The target was a haloacid dehalogenase from Alteromonadales, with this sequence: MNIHTQQEIKQLVVFDLDRTLLNKHSQLSPLTLQTLREMDKQGIHYTIATGRSFLSAEDIIKGHTFSLPQIYTNGVVTFCPAQQRFSFDNCLGLDETLAATEVMISNSAHPFINALNDQGERIVFHGEYKNRFEQALLEQFELSPKTRMLPLSRLNHDFQITNISMIGPRDEVITAHNNIEALNHLIAYSGQAIEHEAYRWIDVHHAKATKGTAIAKLKELLNIESIICFGDGDNDLSMFEIADECYAPENANIENKQVATAVIGHHNEDGVAKFLTKRFSL

The starting design was a 91-residue minibinder: SNLSEEEQEEVIEEIMEVVATIARRGGFIDPPELFDLPLKIMANMDKLSPKHRKKALEAVEADPNAPKIALVVVEDYVEADEALAALTGES

Here is the predicted structure of the unmutated complex.
Amino acid sequence: MNIHTQQEIKQLVVFDLDRTLLNKHSQLSPLTLQTLREMDKQGIHYTIATGRSFLSAEDIIKGHTFSLPQIYTNGVVTFCPAQQRFSFDNCLGLDETLAATEVMISNSAHPFINALNDQGERIVFHGEYKNRFEQALLEQFELSPKTRMLPLSRLNHDFQITNISMIGPRDEVITAHNNIEALNHLIAYSGQAIEHEAYRWIDVHHAKATKGTAIAKLKELLNIESIICFGDGDNDLSMFEIADECYAPENANIENKQVATAVIGHHNEDGVAKFLTKRFSL
Amino acid sequence: SNLSEEEQEEVIEEIMEVVATIARRGGFIDPPELFDLPLKIMANMDKLSPKHRKKALEAVEADPNAPKIALVVVEDYVEADEALAALTGES
């Protein structure tokens, strides 16, 4: 056991981050922080399962200590804080990555290929800089000392490739999404930019890694009897399938709300925290 | 633009809040978040007159912590305005 096995873990609460536990500013609100601390005091066990990378999520949640294994990159990456170790599930092979990149390349954009080493350092492989904006984007990533930007020509078999990201015009991203869905071993998630319908992001990883498969693995590893989960989006449906209770905030996708145990308050109104206070008498 | 002078100054303040957010996040950012923040600057720049776009550029240039990506976005707007003005009567 790589966790605190001195206490029985019969129930685990699992939170999605964006549009669920986080508010619109991508922050844990004061009420949410207070609620998590009260859960700690009462011995209620919880963790997160997010599409975000470890590096991005760590920065956002650093105001609070999550003591159980945490799930990142939609299940591809798990971090165990007790051991300070990463584990990986279904990283992309070089051939799979190159094939996915080929069907995603457009006239306007090239994919970013993301890798993570065993120390939590991020490597991002990129195409040639086409203009000042792309140069500035790449330079923004490099502001983190834990991120290294390398040209696509440096990609090889030694890297643990977690996912492929692209940002671009709506129609090009929709085409990339459809092309990826035609491949049996990959899954894509995409969404529009908040301020502009003309642009979309897309994120691609191995289809066998999901939030659901990562949580099921954790459930078996820790001998957990019951899962309560919270999530808003398509990537949370795999968790909903295996959970004993699943809750969707008011802002969630229609399918999440339809299959949820109940719909709870909006993520900008501390819906998760308010629900937890009631559910656990905090 | 249809905004009053005061309303355009408020839009510049909104731009500077986004600039500060990008600076605070640094390199601890994923592609969707990094793409969305510059788009927010663009949406606000769209609301401004050429005069106020130049004021926004001056504000960003005066900020020693302004990220390069924010500066590039605002510069491109002002450069485009200046190119159109040189062509006389084009908007």

The site had a polar side, formed by target residues R52, S53, S56, D59 and R122, and a hydrophobic stretch that included F133, L137, F141, I167 and Y199. The binder met the polar side with the end of helix 1 and the following loop, laid helix 2 along the hydrophobic stretch, and set helix 4 against the target helix carrying R132. All structures and effects described here were computed, not measured in experiments.

Step 1 changed the starting design, the first baseline, by D36Q, and predicted binding was essentially unchanged. On binder helix 2, glutamine kept the aspartate's hydrogen bond to the backbone of target I194, while its packing moved from I194 to I167 and A193. The change was not kept.

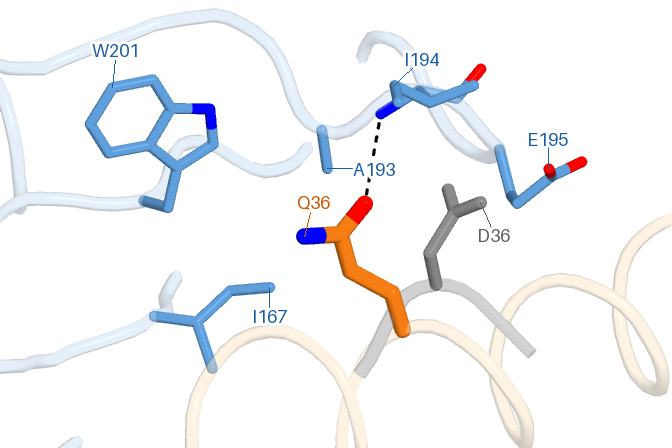
D36Q near target I167, A193 and I194, with the old side chain gray, the new one orange and target residues blue. Only one of the repeated predictions is pictured each time, with dashes for its possible hydrogen bonds; some don't hold up in repeat predictions, and the text doesn't count them.

Step 2, G26V+A43K+I69F+E75W, was strongly disfavored by the calculation, which found no reliable binding arrangement. In the baseline, binder I69 sat against target F133, A136 and L137, E75 paired with target R132, and the G26 backbone hydrogen-bonded to target Q140. Added bulk or the lost charge could have been responsible.

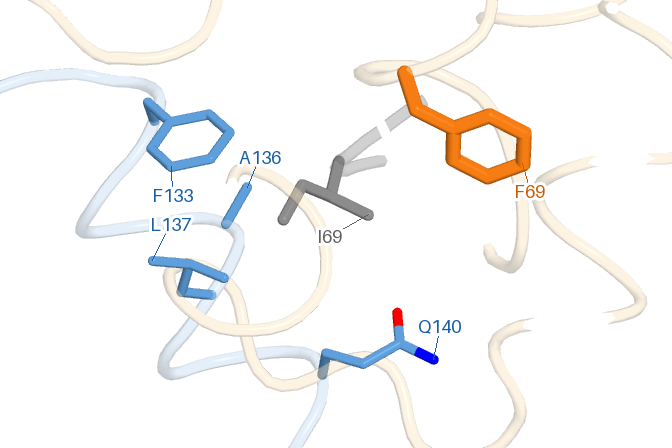
I69F overlaid on the baseline pose, with target F133, A136 and L137.

Step 3 tried D30L alone, and predicted binding was far weaker. This loop aspartate had hydrogen-bonded to the side chain and backbone of target S53 and formed a salt bridge with R122. A leucine side chain can do none of that, which probably explains why the binder could no longer be placed with confidence.

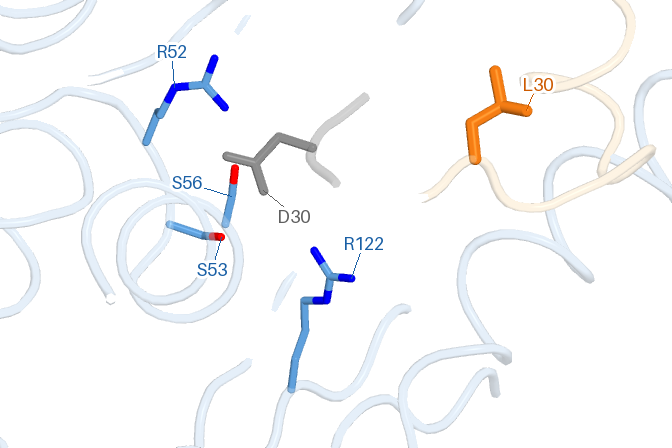
D30L overlaid on the baseline pose, with target S53, S56 and R122.

Step 4, L34F+F35H+L39I+K68E, scored far below the baseline and left the complex uncertain. Binder L34, F35 and L39 had formed the greasy face of helix 2, covering target L137, F141, I167 and Y199. The changes reshaped that face and made it more polar, while K68E replaced the partner of target E139 with a like charge. Any of these may have hurt.

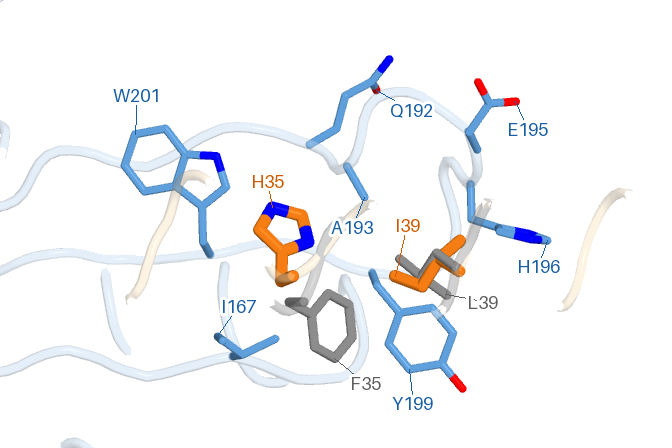
F35H+L39I overlaid on the baseline pose, with target I167, H196 and Y199.

In step 5, F28Y+K40M was predicted to be very damaging. Binder F28 had rested against target L55, D59 and S144, and K40 against target E195. The new hydroxyl may have fitted poorly, or a positive charge near E195 may have mattered, but there was no dependable model to tell which.

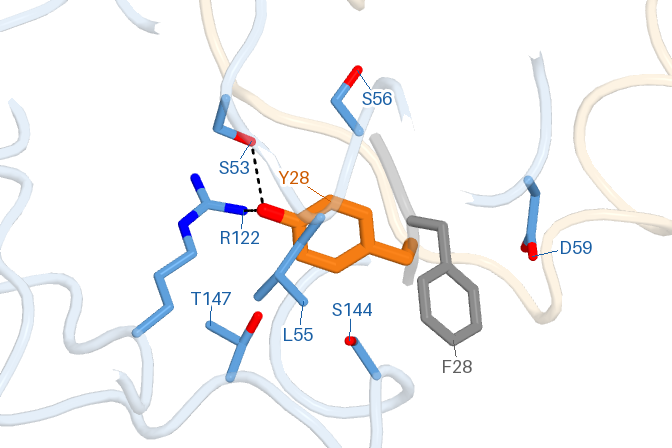
F28Y with target L55, D59 and S144.

Step 6 introduced G26F+P32K, and predicted binding was sharply reduced, with no trustworthy placement. Binder G26 lay in the loop by target Q140, while P32, near the start of helix 2, only grazed target I167 and W201. Glycine and proline both shape the backbone, so replacing them may have disturbed the turn into the helix.

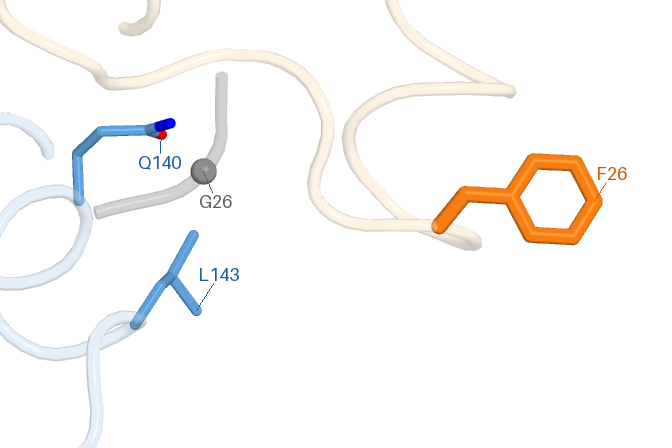
G26F overlaid on the baseline pose, with target Q140 and L143.

Step 7, I29V+E79D, was predicted to be tolerated, though without a gain, and was not kept. Valine preserved the binder loop's backbone hydrogen bond to target R122 but lost the packing against F141. On helix 4, the shorter aspartate gave up the salt bridge to target R132. Neither lost contact appeared essential.

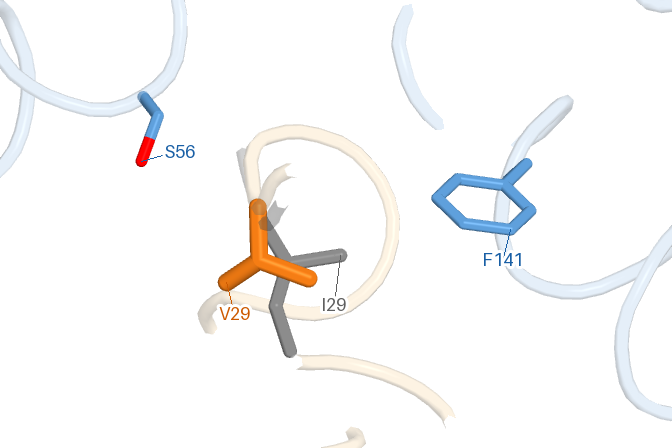
I29V with target S56 and F141.

Step 8 combined D36P+I69M+E75I+D76E, which the calculation heavily disfavored. No convincing complex emerged. Proline at binder position 36 could have distorted helix 2 as well as removing the hydrogen bond to target I194. The other changes altered helix 4 where it had packed against target F133 and paired with R132, so the cause remained open.

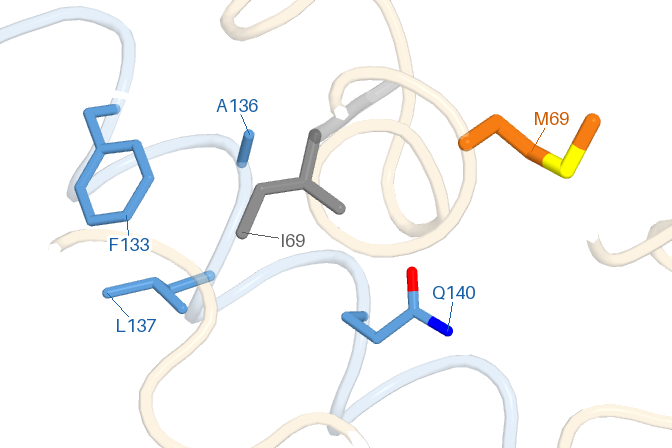
I69M overlaid on the baseline pose, with target F133, A136 and L137.

With F35W+D36M in step 9, the design scored about level with the baseline, which stayed in place. Tryptophan kept contact with target I167, left Y199 and reached F112, F133 and L137. Methionine lay against target A193 and lost the hydrogen bond to I194. The hydrophobic patch apparently had room for a larger aromatic ring.

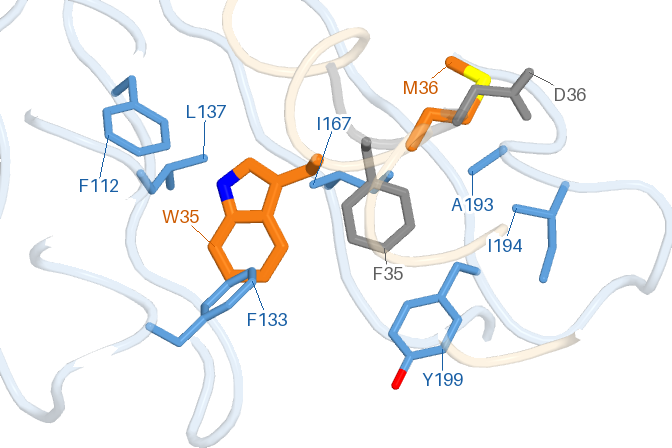
F35W+D36M with target F112, F133, L137, I167 and A193.

Step 10 made the change I22Y, and predicted binding was stronger, so this became the baseline. The local contacts did not explain why: on helix 1, isoleucine had made a backbone hydrogen bond to target Q140, whereas tyrosine only brushed it. Elsewhere, binder P32 gained packing against target D203, and F35 against S165 and M166, while some contacts with target I194, E195 and H196 were lost. Helix 2 may have settled differently.

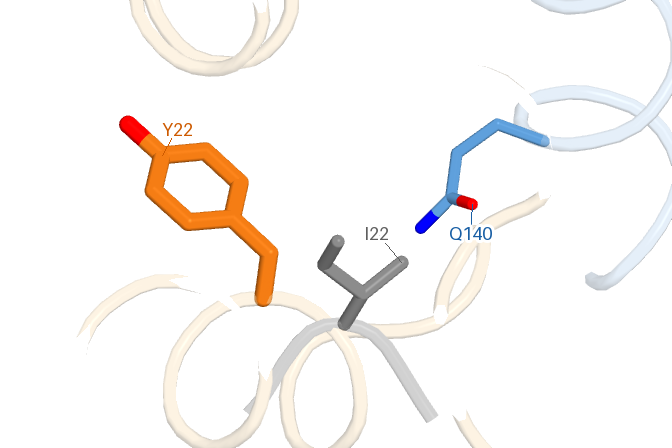
I22Y with target Q140.

Step 11 added D36R+P38V and scored below the new baseline. Arginine traded the aspartate's hydrogen bond, now to target W201, for a salt bridge with E195, and valine covered target F133 as proline had. Meanwhile binder G26, G27 and I29 lost their backbone hydrogen bonds to target Q140 and R122, which may have outweighed the new charge pair.

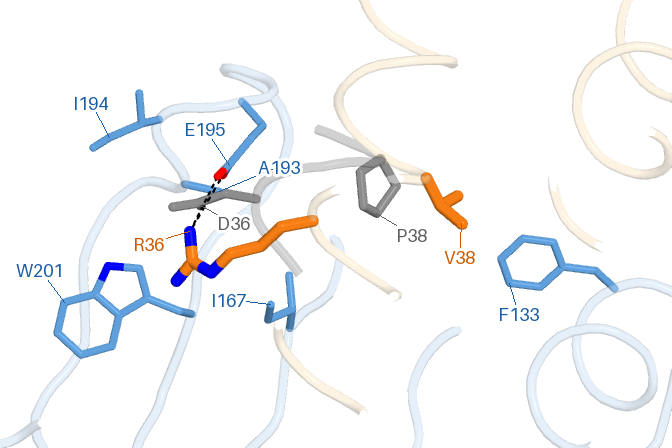
D36R+P38V with target F133, E195 and W201.

For R25K+L34Q+F35V+K68R in step 12, predicted binding was much weaker, and the binder's position became uncertain. R25K and K68R preserved charge, though lysine might not reproduce the bonds from R25 to target S56 and D59. L34Q brought a polar group to the position facing target L137 and F141, and F35V removed a ring nestled among target F112, M166, I167 and W201. Lost hydrophobic packing was a plausible cause.

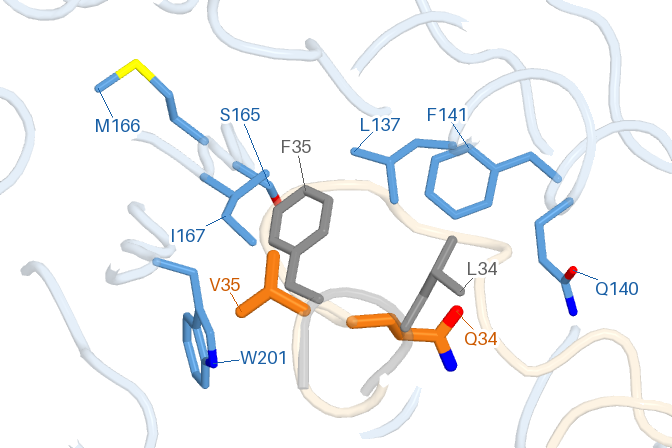
L34Q+F35V overlaid on the baseline pose, with target L137, F141, I167 and W201.

Step 13, G26E+I29M, was predicted to be highly damaging. Methionine kept the backbone hydrogen bond to target R122 but not the packing against F141. Glutamate lost the glycine's bond to target Q140 and found no lasting partner, and neighboring binder G27 let go of R122. Since step 7 had tolerated losing the F141 contact, G26E was the likelier cause, though it was not isolated.

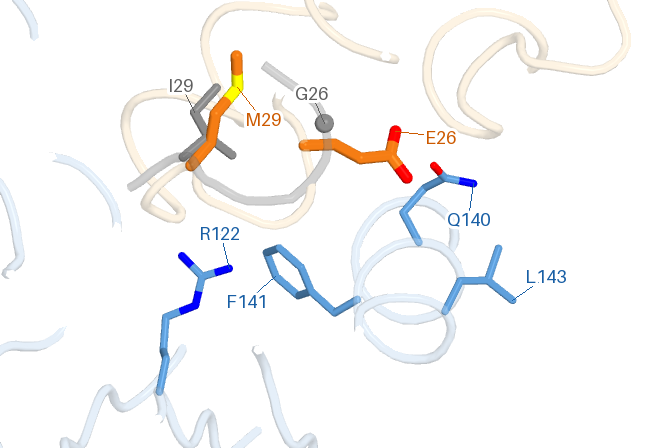
G26E+I29M with target R122, Q140 and F141.

In step 14, P32V+L34Q+L39D+I69Y scored far below the baseline and gave no credible bound structure. Binder P32 had leaned on target W201 and D203, and L39 on I167 and Y199. Swapping both leucines for polar or charged residues probably suited the hydrophobic surface badly, and tyrosine at 69 may have crowded target A136 and L137.

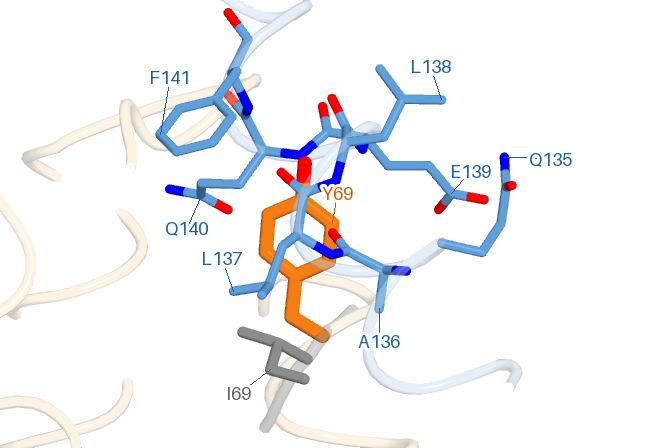
I69Y overlaid on the baseline pose, with target A136, L137 and Q140.

Step 15 brought Y22I+F28N+D36Q+D76M, which was favored by the calculation and became the baseline. Restoring binder I22 undid step 10 and recovered the backbone hydrogen bond to target Q140. In the loop, asparagine stayed against target D59 and hydrogen-bonded to S144, where phenylalanine had only packed. Q36 bonded to the backbone of target I194 in place of W201, and M76, like the aspartate before it, hardly reached target R132. A polar residue at 28 seemed to suit its neighbors, but no single change could be credited.

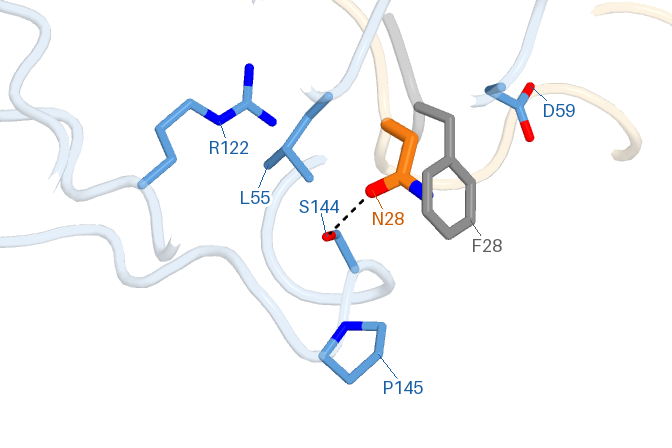
F28N with target L55, D59 and S144.

Step 16 tested G26S by itself, and predicted binding was greatly reduced. The glycine backbone had hydrogen-bonded to target Q140, and with serine there was no well-defined complex. Every variant that replaced G26 had now fared very poorly, whatever the side chain. That suggested either no room for one, or a loop shape that only glycine adopts easily.

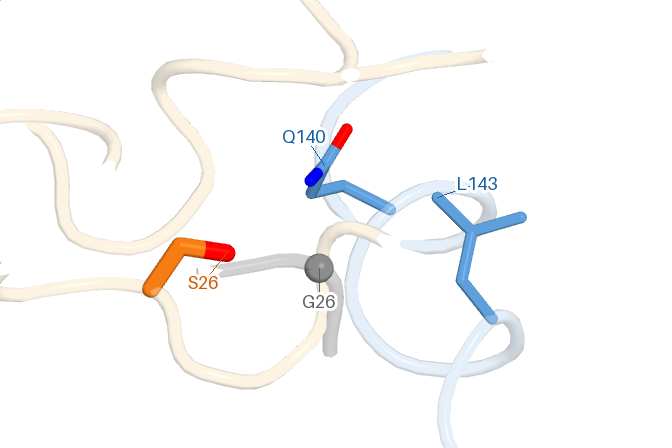
G26S overlaid on the baseline pose, with target Q140 and L143.

Step 17, P38V+V73T, was predicted to be advantageous and was kept. Valine maintained the proline's packing against target F133, while threonine on helix 4 drew back from that ring. Elsewhere, binder N28 gained a hydrogen bond to target D59, and D30 and P31 gained packing against target S53 and S165, although P32, F35 and Q36 each lost some. Removing a proline may have relaxed helix 2, but P38V had also been part of the disfavored step 11, so its own effect was unresolved.

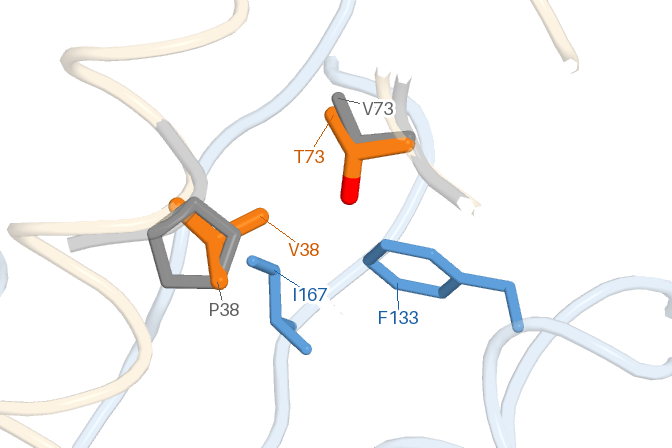
P38V+V73T with target F133 and I167, the previous binder overlaid on the new pose.

That design was the best overall. It differed from the start by F28N+D36Q+P38V+V73T+D76M, with far stronger predicted binding and a confidently modelled interface. Its sequence was: SNLSEEEQEEVIEEIMEVVATIARRGGNIDPPELFQLVLKIMANMDKLSPKHRKKALEAVEADPNAPKIALVTVEMYVEADEALAALTGES

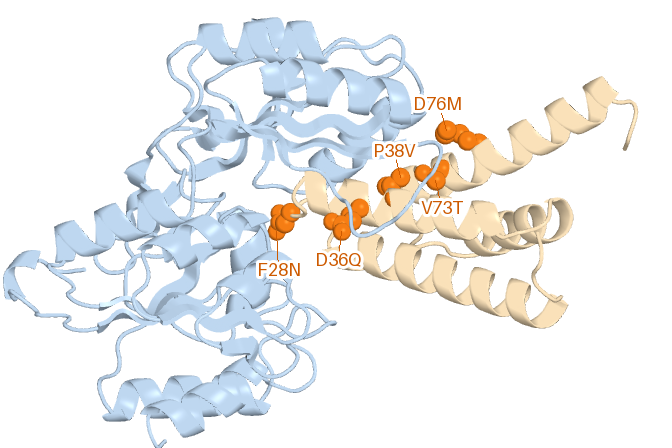
The final complex, with the target pale blue, the binder pale orange and side chains that differ from the start as orange spheres.

Against this target, the predictions favored a binder loop that hydrogen-bonds to the polar side of the site. The clearest requirements, each supported by a single change, were glycine at 26, beside target Q140, and aspartate at 30, beside target S53. The best design also kept backbone bonds from G27 and I29 to target R122, and offered asparagine at 28 to target D59 and S144.

On the hydrophobic side, they favored leucines at binder positions 34 and 39, a large aromatic at 35, a compact nonpolar residue at 38 and isoleucine at 69, together covering target F133, L137, F141, I167 and Y199. That evidence came from combined changes and was less certain. Position 36 accepted several side chains, and the salt bridge from binder E79 appeared dispensable. The things to avoid, by these predictions, were any side chain at 26, a hydrophobic replacement for D30, and combinations that made the packing face of helix 2 polar or put a bulky ring at 69.